# A minibinder against a DUF4237 domain-containing protein

The starting design was a 69-residue minibinder with three helices, seated on a loop-rich surface of a DUF4237 domain-containing protein from Eubacteriales. All structures and outcomes described here are computed predictions, and none has been tested by experiment.

Target sequence, possibly a single domain of the protein: MLGRLLSGKAIGTDELVVRDTKFLDADENIDWEKWAPNGGRVPGTIKENQTIPAGTIIDRYGSQWGKYTSPAGVPYEQRALPYIENPNAYHKYEVLKPIDNVTISEIAPAFEQVGAGIQYELPNNIKKLKELDYIKEIK

Starting binder sequence: QSMEEIERELYRKLKNLFINILRPATVRQMKKIKRQLKELEEKAEKYGFTELAERARSLREMVAEYLSQ

Folding the sequences together gives this model.
Amino acid sequence: MLGRLLSGKAIGTDELVVRDTKFLDADENIDWEKWAPNGGRVPGTIKENQTIPAGTIIDRYGSQWGKYTSPAGVPYEQRALPYIENPNAYHKYEVLKPIDNVTISEIAPAFEQVGAGIQYELPNNIKKLKELDYIKEIK
Amino acid sequence: QSMEEIERELYRKLKNLFINILRPATVRQMKKIKRQLKELEEKAEKYGFTELAERARSLREMVAEYLSQ
């Protein structure tokens, strides 16, 4: 077992693995423009310059360098993500101070997932918002 | 393949790398993107696409700053 962990690929980590390699571009990065155009938003549902009040609970599958989140508890398939669901990549945050300049939209179908959830595009990435005491990670 | 088509292809790659920086899955993915931005910068310099090279460098430096935090 240890030898497999030392093979250059971490098993059981927060790694997000695509469900199908067709979702990748030639450089093996997610082809977001092809599969989730217009930032993954459903046209006509986009509300810019919104404020998320303190006390709101938001979550994300992915690193703290991202700024795409949802209200906590949106079912996985409604997020229309290209990855196999990995609980180790799931993070939940409490909003401590109102966050302005948020774009809210419904999530369009993408990556062969139904979509229909809600996404909050934050004005900065998670790490920066934590450093500025706008949010804190919770369990 | 014309020089014009090559430049468009490289800009397309730059755009997709930028989008992936906004939605990064893991630190490992960010490190991979940083390497790919360096490769893109070097290829753009080789073809004389100076503006594209500068944009690739700018994004690579932004990723490096993220990784250093």

Helix 1 of the binder lay along target residues D25 to E33. Its K13 and K15 formed salt bridges, N16 and N20 made hydrogen bonds, and I19 and R23 rested against target W32. The following loop, P24 to T26, sat at the centre of the interface beside target S63. Helix 2 reached target E15 and D27 to N29, while binder M30, Y66 and Q69 gathered around target W65.

Each variant was a single mutation in the binder, made in the best design so far and compared with it.

## The central loop and its flanking helices

A25P, in the loop, left predicted binding about the same. Alanine had rested against target L16 and Y83 and shared a backbone hydrogen bond with target S63. Proline, which has no backbone NH to donate, only grazed S63. The contacts did not explain why these losses cost so little. The starting design was retained.

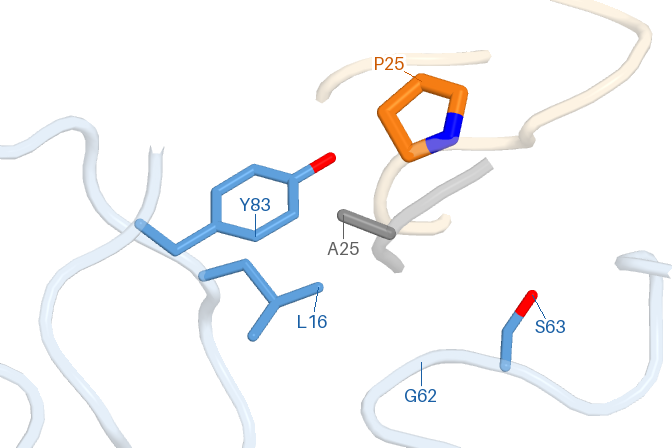
A25P beside target L16, G62, S63 and Y83, with the old side chain in gray, the new one in orange and target residues in blue. The close-ups each come from a single predicted structure, whose polar contacts are dashed; the text counts only contacts that most of the models share.

R23L, at the end of helix 1, was predicted to diminish binding and was dropped. Arginine had lain against target W32 and Y68 while hydrogen bonding to the backbone of target G39. Leucine preserved the contact with the rings but could not make the bond, suggesting that arginine's polar tip mattered here.

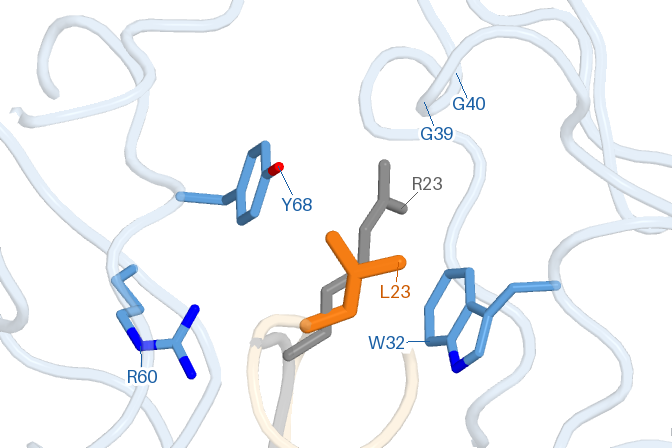
R23L with target W32, G39, R60 and Y68.

I33A, in helix 2, gave a poorer predicted binder and was set aside. Isoleucine had only brushed target N29, yet the alanine variant could not be placed reliably on the target. So marginal a contact does not explain the result; perhaps the larger side chain supported the binder's own fold.

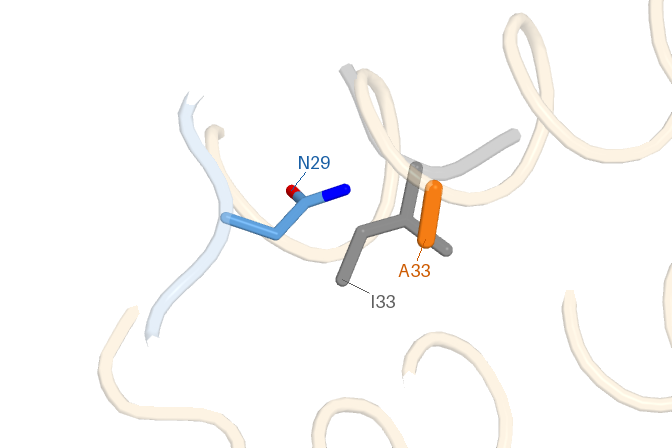
I33A beside target N29.

Q29E, a turn earlier in helix 2, scored about level with the starting design and was not adopted. Glutamine had made only glancing contact with target N29, and glutamate found no lasting partner. The position appeared to contribute little with either residue.

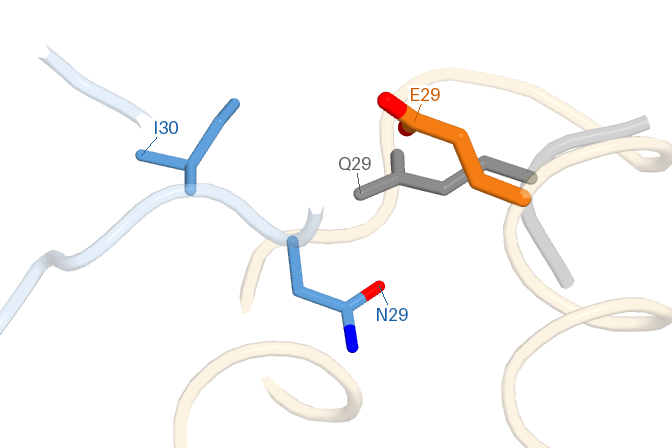
Binder Q29E near target N29 and I30.

R23Q was inferior by the score, so arginine stayed. Like leucine, glutamine remained against target W32 and Y68 without bonding to the backbone of target G39. The salt bridge from binder K13 to target D27 also disappeared. Polarity alone thus seemed insufficient: arginine probably suited the site because it could both lie along the rings and reach the backbone beyond them.

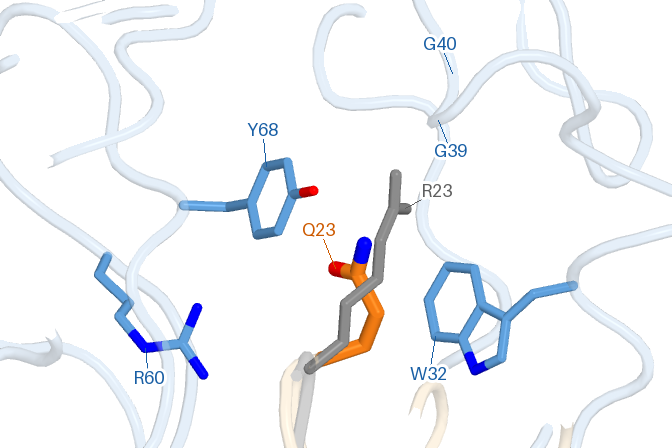
R23Q with target W32, G39, R60 and Y68.

## The face of helix 1 and the start of helix 2

N20R, in helix 1, was predicted to destabilize the complex severely and was discarded. Asparagine had hydrogen bonded to target W32 and to the backbone of target I30. With arginine, no dependable binding arrangement emerged. A short amide can both donate and accept hydrogen bonds at close range, a role that a long, charged side chain would probably fill poorly.

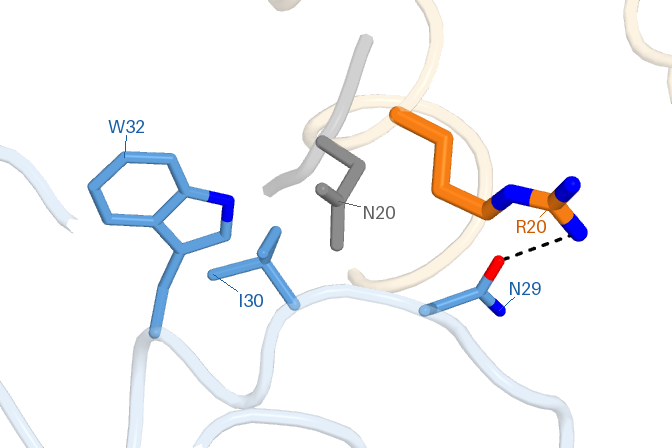
N20R with target N29, I30 and W32.

L17H, also in helix 1, made no appreciable difference to predicted binding. Leucine had skimmed target N29, whereas histidine settled against target D27. The new contact brought no evident advantage, and leucine was retained.

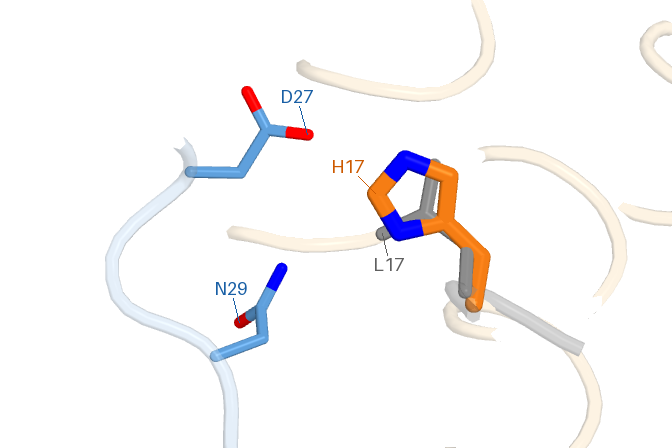
L17H beside target D27 and N29.

N20W produced a far poorer predicted binder and was also discarded. In place of asparagine's hydrogen bonds to target I30 and W32, there was only an uncertain placement of the whole binder. Tryptophan and arginine differ chemically but are both large, which suggested a site with little room beyond that needed by the small amide.

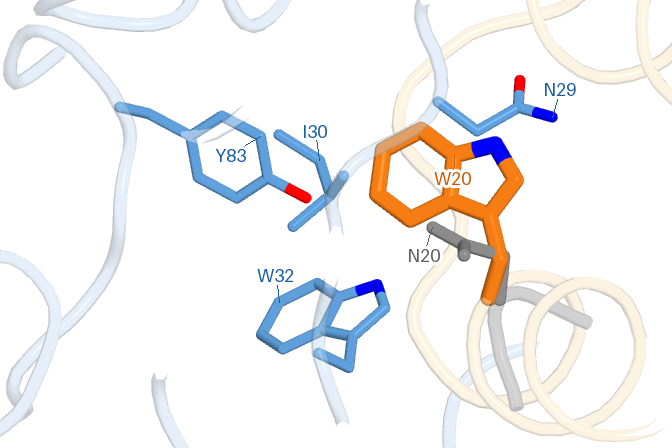
N20W with target N29, I30, W32 and Y83.

With R28L, near the start of helix 2, the score was essentially unchanged and the starting design stood. Arginine's salt bridge with target E15 gave way to a faint touch from leucine. Salt bridges open to water often contribute little overall, which may have been the case here.

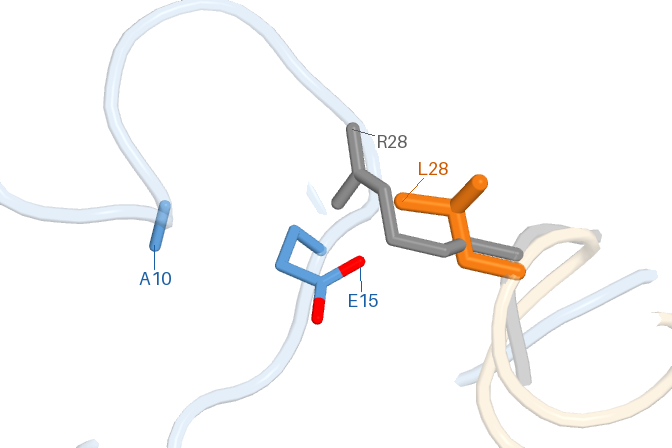
R28L near target A10 and E15.

N16R, in helix 1, was predicted to boost binding and became the best design so far. Asparagine had hydrogen bonded to target D25 and the backbone of target I30; arginine instead formed a salt bridge with D25. This stretch of the target is rich in acidic residues, so a positive charge plausibly repaid the loss of the backbone bond.

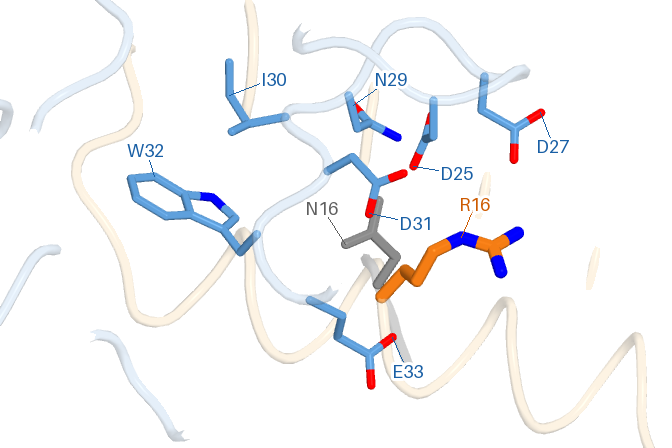
N16R with target D25, D27, I30 and E33.

## The loop beside target S63

A25L, made in the design carrying N16R, was far inferior by the score and was not kept. Alanine's backbone had hydrogen bonded to target S63, but the leucine variant had no trustworthy position on the target. Since compact proline had been tolerated earlier, bulk was the likelier problem where the loop approached the target so closely.

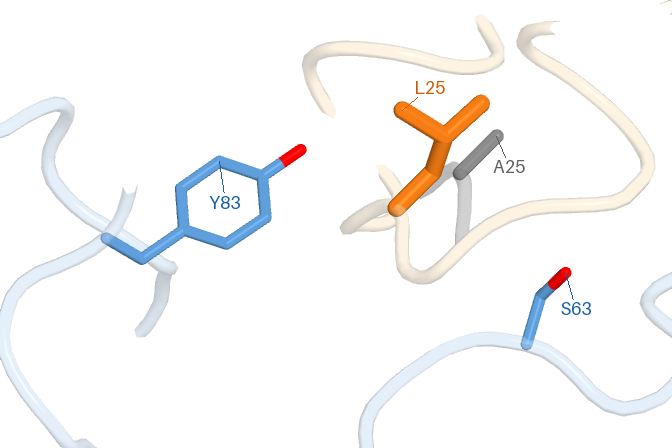
A25L beside target S63 and Y83.

P24S, at the start of the loop, was predicted to stabilize the complex and was carried forward with N16R. In the preceding design, proline had leaned on target W32, R60 and Y83, with a hydrogen bond from its backbone to Y83. Serine's backbone bonded instead to target R60 and to both the side chain and backbone of target S63, and its hydroxyl also bonded to S63. The backbone of binder R23 gained a bond to R60 as well. Removing the rigid ring may have let the loop settle against these polar partners.

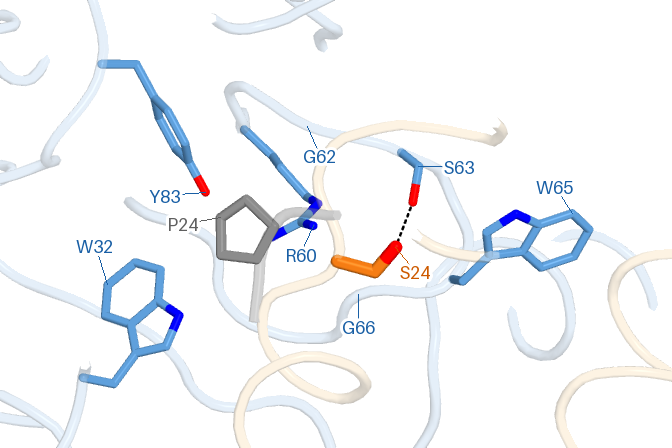
P24S with target W32, R60, S63, W65 and Y83.

T26R, at the other end of the loop, sharply diminished predicted binding and was rejected. Threonine had nestled against target E15 and hydrogen bonded to it, while the arginine variant's placement was uncertain. Opposite charges nearby do not guarantee a salt bridge, and the long side chain may simply not have fitted.

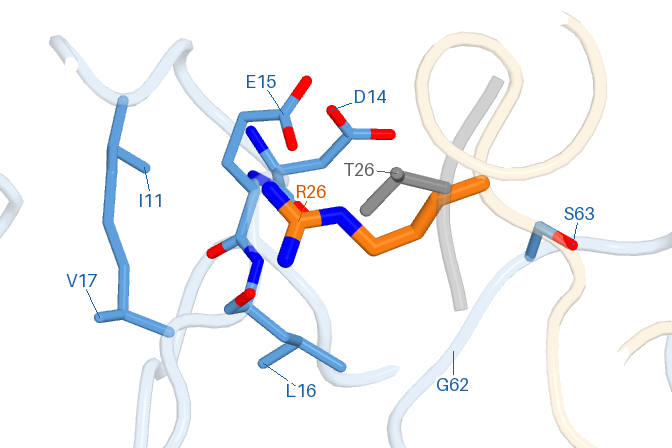
T26R, with the variant laid onto the earlier design's pose, near target D14, E15, L16 and S63.

## Helix 3, the loop and the charged contacts

Y66D, in helix 3, yielded a better predicted binder and joined N16R and P24S. Tyrosine had lain against target W65 and hydrogen bonded to target N125. Aspartate preserved both interactions and added a hydrogen bond from its backbone to W65. Binder L67 also came against W65, and binder K32 gained a bond to the backbone of target D27. The benefit may therefore have come from a small reseating of the helix more than from the charge itself.

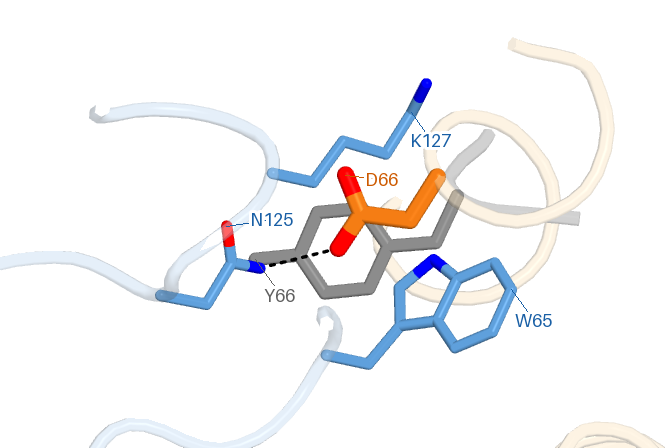
Y66D with target W65, N125 and K127.

K32E, in helix 2, was predicted to destabilize the complex, and lysine was kept. Lysine had hydrogen bonded to the backbones of target D27 and E28, whereas glutamate held no persistent contact. A carboxylate cannot donate to backbone carbonyls, and this acidic loop probably repelled it too.

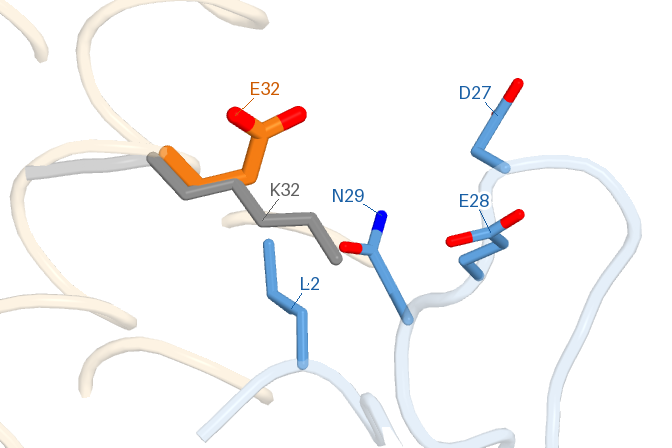
K32E near target L2, D27, E28 and N29.

Back in the central loop, A25K made a much poorer predicted binder and was dropped. Alanine had touched target Y83 and shared a backbone hydrogen bond with target S63. Lysine only skirted target L16, G62, S63 and Y83. Its neighbour, binder S24, lost part of its hydrogen bonding to S63 and its contact with target W65. As with leucine, a large side chain appeared to keep the loop from seating.

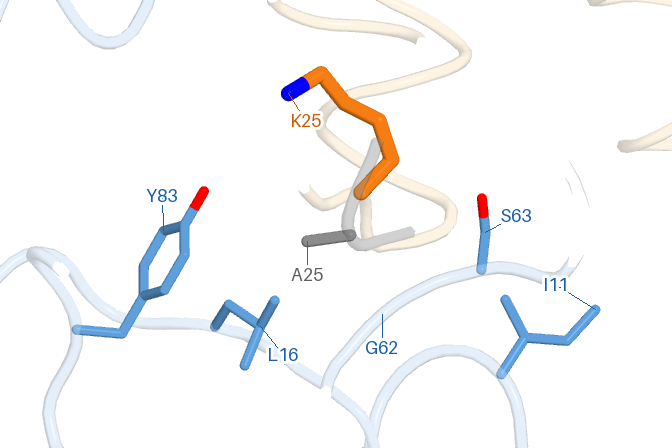
A25K with target L16, G62, S63 and Y83.

K13R, in helix 1, was superior by the score and was added to the best design so far. Both residues formed a salt bridge with target D27. Elsewhere, binder K32 traded its bond to the D27 backbone for one to target N29. Arginine's broad, flat charged group may have paired more favorably with the carboxylate, although such similar contacts left the reason uncertain.

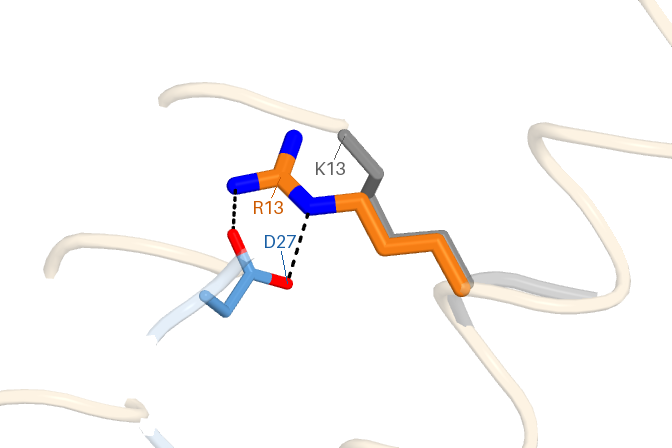
K13R beside target D27.

K32E, repeated with R13 now present, was predicted to diminish binding greatly and was not adopted. Lysine's bonds to target N29 and the backbone of target E28 vanished, and glutamate lay against target M1 instead. Binder R16 gained a salt bridge with target D27, the backbone of binder R23 bonded to target R60, and binder Q29 met target L2, but these additions did not compensate. In both backgrounds, a negative charge seemed ill suited to this position.

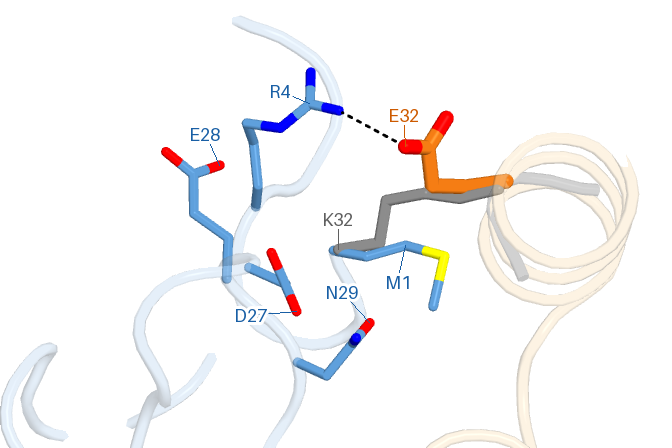
K32E with target M1, R4, D27, E28 and N29.

L22E, near the end of helix 1, proved inferior by the score, so leucine remained. Leucine had rested on target K67 and shared a backbone hydrogen bond with it. Glutamate kept both interactions and added a salt bridge to K67, so the contacts did not account for the decline. The cost of partly burying a charge, or lost packing within the binder, may have outweighed the new pairing.

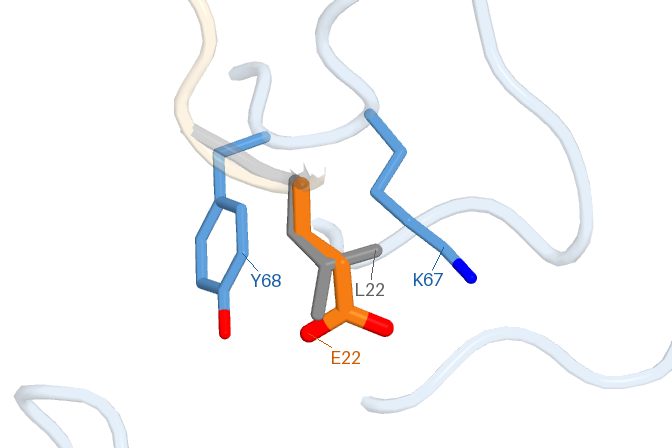
L22E beside target K67 and Y68.

## The whole interface

The best design overall carried K13R/N16R/P24S/Y66D. It was a far better predicted binder than the starting design, and its interface was modelled with confidence.

Final binder sequence: QSMEEIERELYRRLKRLFINILRSATVRQMKKIKRQLKELEEKAEKYGFTELAERARSLREMVAEDLSQ

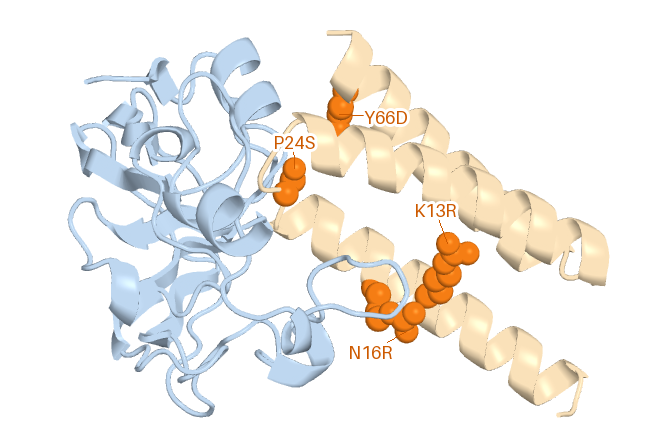
The whole final complex, with the target in pale blue, the binder in pale orange and the side chains of K13R/N16R/P24S/Y66D as orange spheres.

The predictions favored positive side chains facing the target's acidic D25 to E28 loop: arginine at binder positions 13 and 16, and lysine at 32. Beside target W32, they favored a small amide at binder position 20 and, at 23, an arginine able to reach the target's G39 backbone. The binder's central loop did best with small residues, namely serine at 24 bonding to target S63 and R60, alanine at 25 and threonine at 26. At target W65, aspartate was preferred to tyrosine at binder position 66, while binder V27, M30 and L67, which were never varied, supplied nonpolar contact.

The predictions disfavored large side chains at binder positions 20, 25 and 26, glutamate at 22 or 32, and shorter replacements for R23 or I33. Overall, they pointed to a binder that offers positive charge to the target's acidic loop and keeps its side chains compact where the two backbones meet.